# Swapping side chains on a 65-residue minibinder against a bacterial receiver protein

The target is a response regulator receiver protein from Colwellia.

Target sequence: MIKVMLVDDSPVILSVIESIIRTEVKHDIELLPFLDPSLAKEKFLNISPDFVITDIDMPNVSGFELIEYIKSVASIPILAMSGSSFDDNCTDTILHCSTLYGADHKILKSELSEKFSELVTEIITTL

Starting minibinder: MFFPGMTIREFILLIRAYVQEQRALNGEEPSDEFTDAELRAGIDYIRRFLREEGPEAAFRRFLPQ

Every structure and every verdict on binding below is computed, resting on a score of a modelled interface, and none of it has been measured.

## The N-terminal loop and the start of helix 1

The first mutant carries Phe2→His, in the binder's N-terminal loop, and Ile8→Val, near the start of its helix 1. It comes out ahead of the starting design in the prediction and becomes the parent. Phe2 rests against the target's Ser62, while His2 only grazes Glu65. Ile8 sits on the target's Asp57, Ser62, Phe64 and Ile94; Val8 gives up Ser62, reaches Ile56 and keeps the rest. A likely reason is that valine stays greasy enough for Phe64 and Ile94 with less bulk, though the two swaps aren't separated.

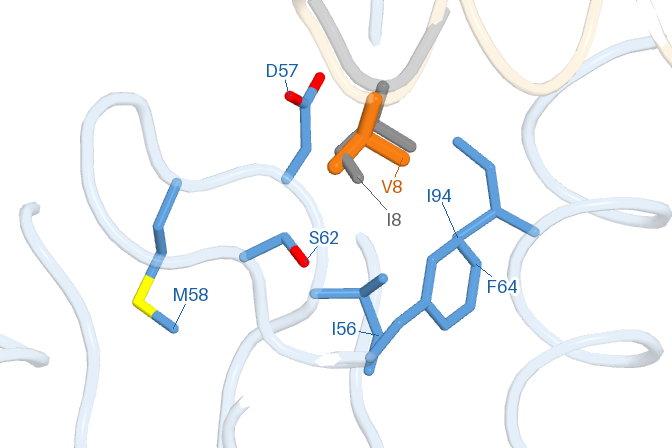
Close-up of the binder's Ile8→Val, with the old side chain gray, the new one orange, and the target's Ile56, Asp57, Phe64 and Ile94 among the residues in blue. The close-ups each come from a single predicted structure, whose polar contacts are dashed; the discussion ignores those that don't recur across predictions.

## Helix 2 and the face of helix 1

Next come Phe34→Ser, in the loop between the binder's first two helices, and Ile43→Phe, on helix 2. This mutant falls far behind the parent in silico, so the parent stays. Phe34 has only light contact with the target's Thr93 and His96, and Ser34 has none that lasts. Ile43 lies against the target's Cys97 and Tyr101; Phe43 trades Cys97 for Phe64. The binder's Met1 also picks up contacts with Val61, Glu65 and Glu68. Those gains don't rescue the prediction, perhaps because serine is too small and polar to replace Phe34, but the pair can't be untangled here.

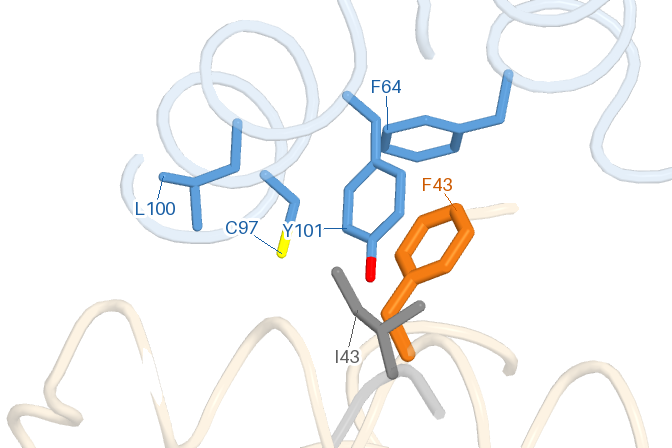
Close-up of the binder's Ile43→Phe, with the target's Phe64, Cys97, Leu100 and Tyr101 drawn.

Val8→His and Leu39→His put a histidine on each of the binder's two main helices. Together they are predicted to impair binding severely, and the parent is kept. In the parent, Val8 covers the target's Ile56, Asp57, Phe64 and Ile94, and Leu39 covers His96, Cys97 and Leu100. With both histidines, the model no longer settles on a reliable placement for either residue. Polar rings probably suit these largely apolar spots poorly, though the blame can't be divided.

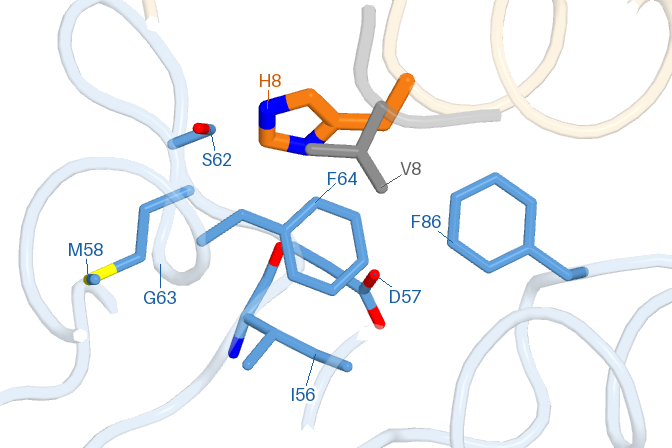
Close-up of the binder's Val8→His, with the target's Ile56, Asp57, Phe64 and Phe86 among the residues drawn.

Another mutant has Arg9→Glu and Ile12→Asp, both on helix 1. The modelled interface deteriorates drastically, and the parent stands. Arg9 sits on the target's Cys90, close to the acidic Asp87 and Asp88. Ile12 is in the middle of things, touching the target's Phe64, Cys90, Thr93, Ile94 and Cys97. Neither new side chain gets a dependable position. Both swaps plausibly hurt: one puts negative charge near aspartates, the other puts charge in a greasy pocket.

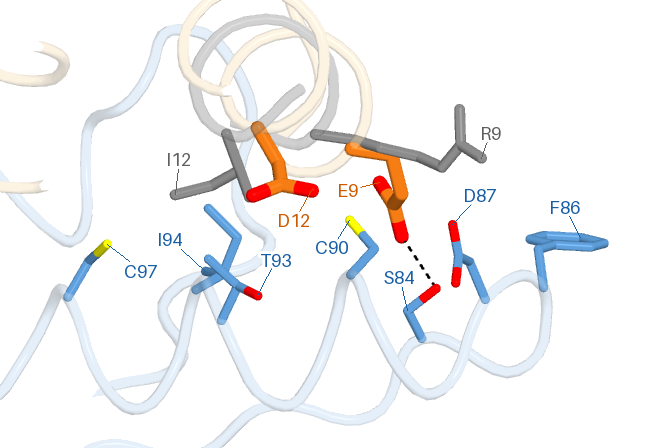
Close-up of the binder's Ile12→Asp and Arg9→Glu, with the target's Asp87, Cys90, Thr93, Ile94 and Cys97 among the residues drawn.

Arg16→His, further along helix 1, is paired with Arg40→Ile on helix 2. The pair is computed to be strongly unfavorable, so the parent carries on. Arg16 contacts the target's Asn89 and Thr93 and hydrogen-bonds to Thr93; His16 holds on to Thr93 but loses Asn89. Arg40 lies along the target's Leu100, which Ile40 just brushes. Elsewhere the binder's Phe11, Leu13 and Ile43 lose contacts with the target's Phe64, Cys90 and Cys97. Both new side chains are shorter than arginine, which may explain the reduced reach, but either swap could be the costly one.

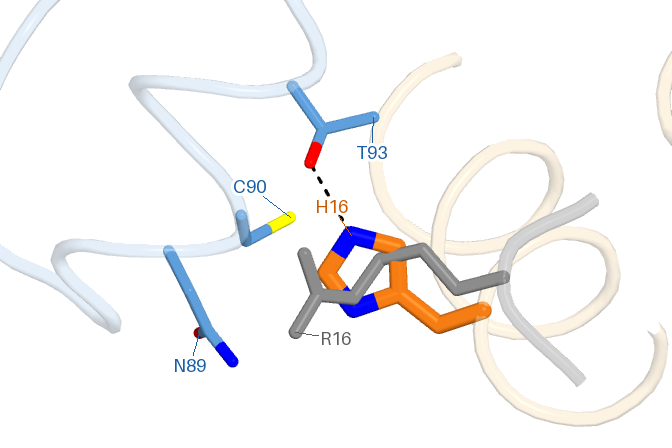
Close-up of the binder's Arg16→His, with the target's Asn89, Cys90 and Thr93 drawn.

Arg9→Val comes together with Asp36→Tyr, at the start of helix 2. This mutant underperforms the parent in silico and is dropped. Val9 leaves the target's Cys90 for Phe86. Asp36 hydrogen-bonds to the target's His96 and touches Leu100; Tyr36 spreads over His96, Thr99 and Leu100 and hydrogen-bonds to Lys106. Contacts alone don't explain the loss, since Tyr36 makes more of them. One possibility is the missing positive charge at position 9, near the target's aspartates.

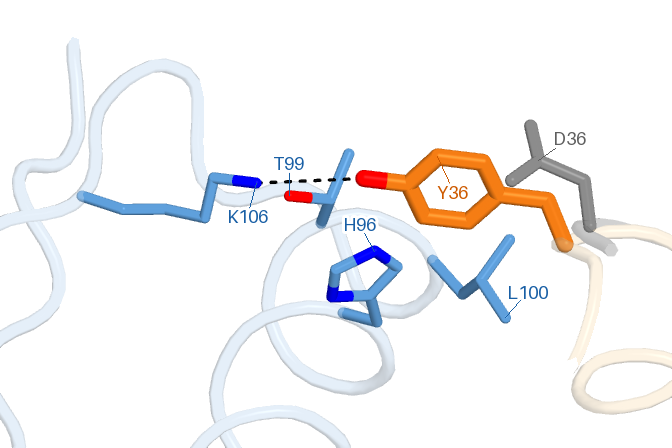
Close-up of the binder's Asp36→Tyr, with the target's His96, Thr99, Leu100 and Lys106 drawn.

## Position 12, the inter-helix loop and helix 3

Now Ile12→Val is tried with Asp32→Tyr, the latter in the loop between helices 1 and 2. The prediction hardly moves, and the parent is retained. Val12 keeps the target's Phe64, Cys90, Thr93 and Ile94 but lets go of Cys97. Tyr32 settles on the target's Asn89, which Asp32 only skims, while the binder's Arg16 loses its hydrogen bond to Thr93. One swap may be offsetting the other.

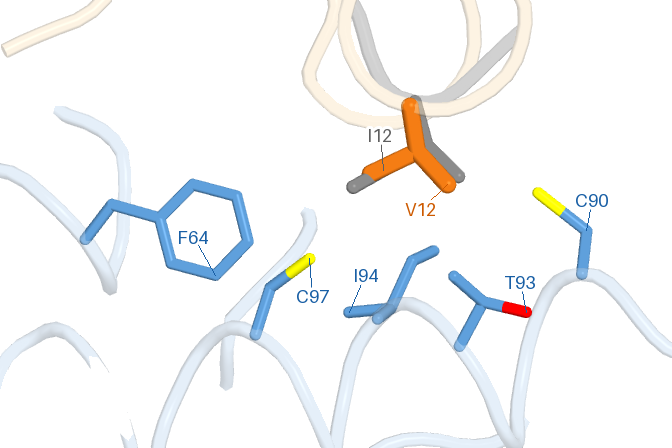
Close-up of the binder's Ile12→Val in the mutant that also carries Asp32→Tyr, with the target's Phe64, Cys90, Thr93, Ile94 and Cys97 drawn.

Ile12→Val alone is the next mutant. It outperforms the parent in silico and takes its place. Val12 again loses only the target's Cys97. Around it, the binder's Arg16 gains Cys90 and Leu39 gains Thr93, while Arg47 loses a salt bridge with the target's Glu68. The slimmer side chain perhaps lets its neighbours sit closer. Set beside the previous mutant, this suggests that Asp32→Tyr carries a cost.

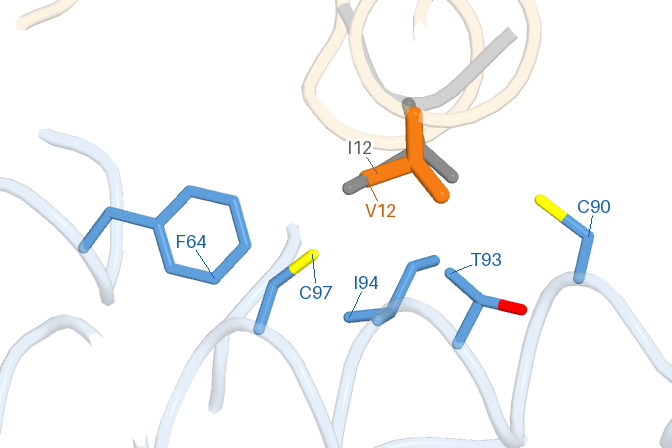
Close-up of the binder's Ile12→Val as a single swap, with the target's Phe64, Cys90, Thr93, Ile94 and Cys97 drawn.

Phe34→Trp, in the loop, is combined with Arg47→His, late in helix 2. The mutant comes out behind in the prediction, and the parent remains. Trp34 hydrogen-bonds to the target's Thr93, and His47 both touches and hydrogen-bonds to Tyr101, so the new residues do well locally. The losses are on helix 1: Arg9 gives up a salt bridge with the target's Asp88, Val12 gives up Cys90, and Arg16 gives up a hydrogen bond to the backbone of Asn89. Perhaps the bulkier tryptophan disturbs that helix, but His47 could share the blame.

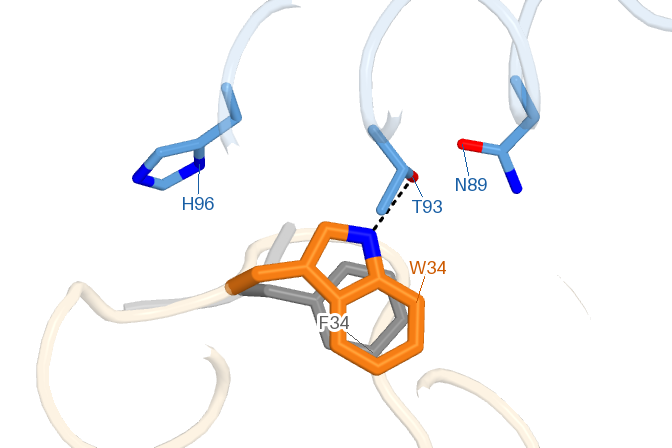
Close-up of the binder's Phe34→Trp, with the target's Asn89, Thr93 and His96 drawn.

Pro55→Val is a single swap on helix 3. It leaves the prediction about where it was, and the parent is kept. Neither side chain has a lasting contact with the target, which fits the flat result. The binder's His2 does gain a hydrogen bond to the backbone of the target's Asn60, without any clear benefit.

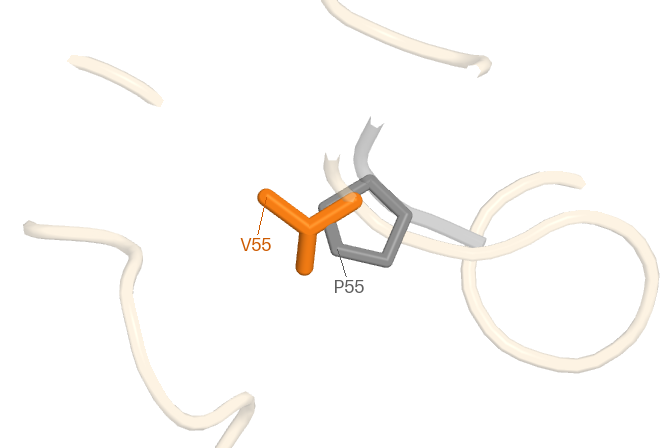
Close-up of the binder's Pro55→Val, where no target residue is close enough to be drawn.

## Both ends of helix 1

Thr7→His and Val8→Met are neighbours where the N-terminal loop meets helix 1. Together they are predicted to impair binding badly, so the parent holds. His7 gains contact with the target's Pro59, including a backbone-to-backbone hydrogen bond. Met8 keeps Phe64 and Ile94 but exchanges Ile56 and Asp57 for Val61. Further along, the binder's Val12, Arg16 and Leu39 each lose a contact. Methionine is longer than valine and may push the helix out of place, though His7 could be responsible too.

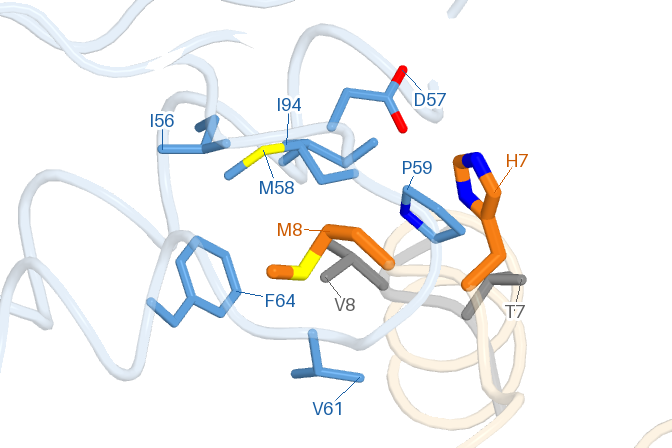
Close-up of the binder's Val8→Met and Thr7→His, with the target's Ile56, Asp57, Pro59, Val61, Phe64 and Ile94 among the residues drawn.

Leu14→Ala and Arg16→Met fall in the second half of helix 1. The modelled interface improves, and this mutant becomes the parent. Position 14 has no steady contact with the target before or after. Arg16 hydrogen-bonds to Thr93 and to the backbone of Asn89; Met16 loses both bonds yet still covers Asn89, Cys90 and Thr93. The binder's Phe3 also gains the target's Phe64. An uncharged, flexible side chain may suit Cys90 and its surroundings, but Leu14→Ala could contribute indirectly.

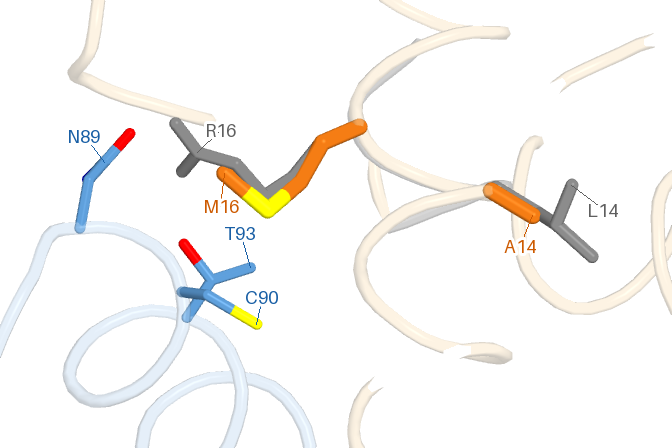
Close-up of the binder's Arg16→Met and Leu14→Ala, with the target's Asn89, Cys90 and Thr93 drawn.

## The loop again, and the middle of helix 1

Phe34→Val is tried alone. It is computed to be unfavorable, and the parent stays. Phe34 lightly touches the target's Asn89, Thr93 and His96; Val34 reaches only His96, probably because it is smaller.

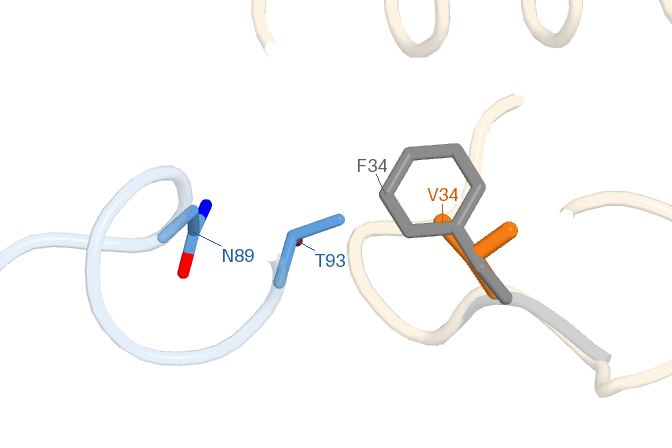
Close-up of the binder's Phe34→Val, with the target's Asn89 and Thr93 drawn.

Val8→Lys is joined by Asp32→Glu. The mutant trails the parent by a wide margin in the prediction and is set aside. Asp32 touches the target's Asn89 and hydrogen-bonds to it through its own backbone. Neither Lys8 nor Glu32 is placed with any certainty. A charged lysine is probably a poor match for the target's Phe64 and Ile94, though Glu32 can't be cleared.

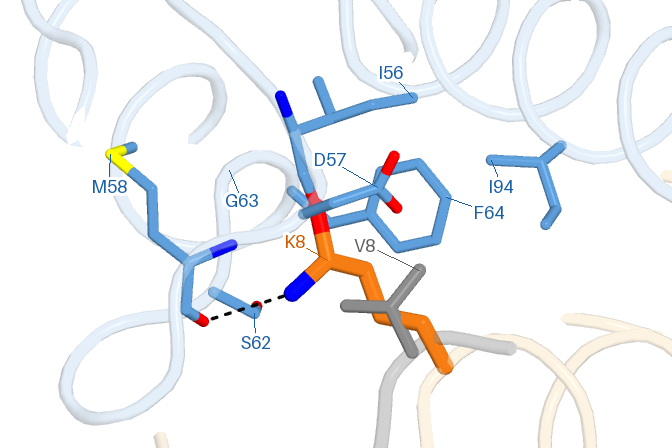
Close-up of the binder's Val8→Lys, with the target's Ile56, Asp57, Phe64 and Ile94 among the residues drawn.

Val12→Trp arrives with Asp32→His. Here too the modelled interface deteriorates heavily, and the parent is unchanged. Neither new residue has a trustworthy position. Tryptophan is far larger than valine and likely overfills the space by the target's Phe64, Cys90, Thr93 and Ile94, but His32 may add to the damage.

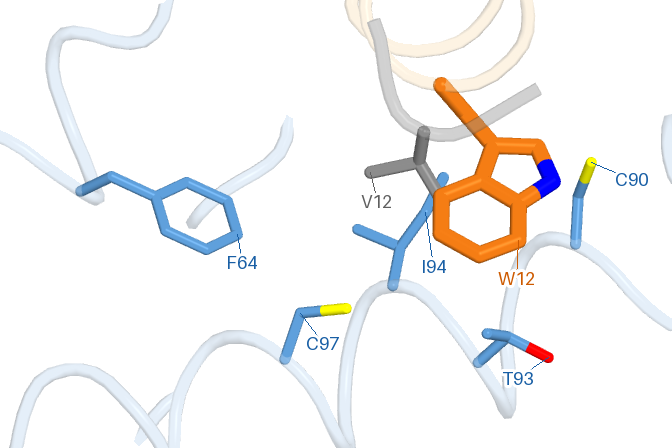
Close-up of the binder's Val12→Trp, with the target's Phe64, Cys90, Thr93, Ile94 and Cys97 drawn.

Phe3→Tyr, in the N-terminal loop, is paired with Val12→Phe. This mutant is computed to be highly unfavorable, and the parent survives. Phe3 sits against the target's Phe64, but in the mutant neither Tyr3 nor Phe12 is modelled with confidence. Excess bulk at position 12 is again a plausible cause, with Tyr3 as an unresolved partner.

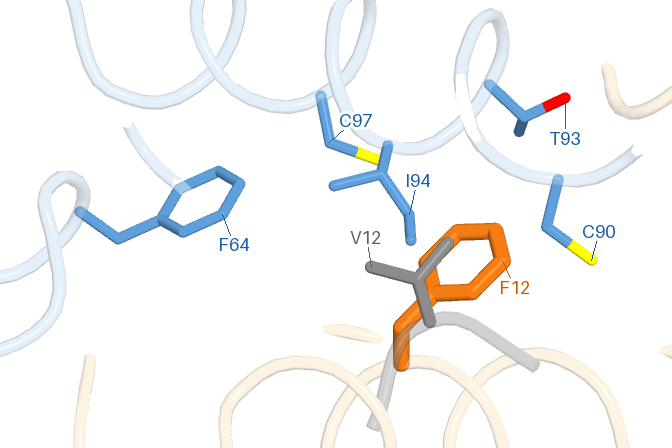
Close-up of the binder's Val12→Phe, with the target's Phe64, Cys90, Thr93, Ile94 and Cys97 drawn.

The best design overall is therefore the one with Phe2→His, Ile8→Val, Ile12→Val, Leu14→Ala and Arg16→Met, predicted to be far better than the starting point.

Final design: MHFPGMTVREFVLAIMAYVQEQRALNGEEPSDEFTDAELRAGIDYIRRFLREEGPEAAFRRFLPQ

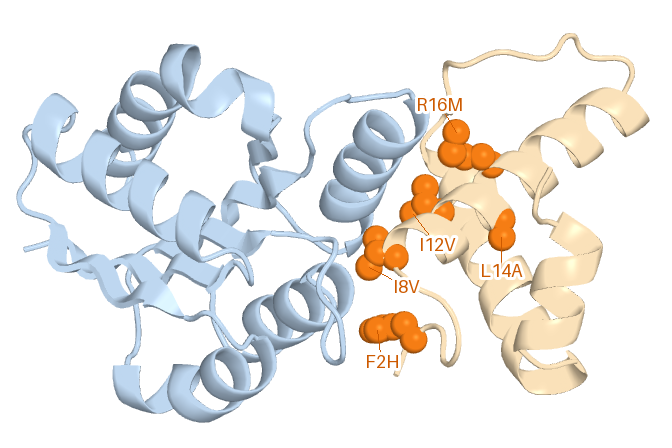
The whole final complex, with the target in pale blue, the binder in pale orange, and the side chains that differ from the start as orange spheres.

## What this target wants from a binder

The predictions favor a compact, greasy stripe along the binder's helix 1, facing the target's Phe64, Cys90, Thr93 and Ile94. Position 12 has the clearest evidence: valine beats isoleucine as a single swap, while mutants with aspartate, tryptophan or phenylalanine there do much worse, each alongside a second change. Position 8 looks similar, with valine in the best design and histidine, methionine and lysine all appearing in poor mutants, again never alone.

At position 16, methionine is favored over arginine, provisionally, because Leu14→Ala came with it. Position 9 seems to want arginine's positive charge near the target's Asp87 and Asp88; the mutants with glutamate or valine both lose ground, though each has a partner swap.

On helix 2, Leu39 covers the target's Thr93, His96, Cys97 and Leu100, and Asp36 hydrogen-bonds to His96. Both are worth keeping, on evidence from paired swaps only. In the loop, Phe34 is better left as it is: valine loses on its own, and the serine and tryptophan mutants lose too. Asp32 also looks best kept, with less certainty.

What to avoid, then, is charge or extra bulk in the helix 1 stripe, and judging a swap by its new contacts alone, since several mutants gain contacts and still fall behind in the prediction.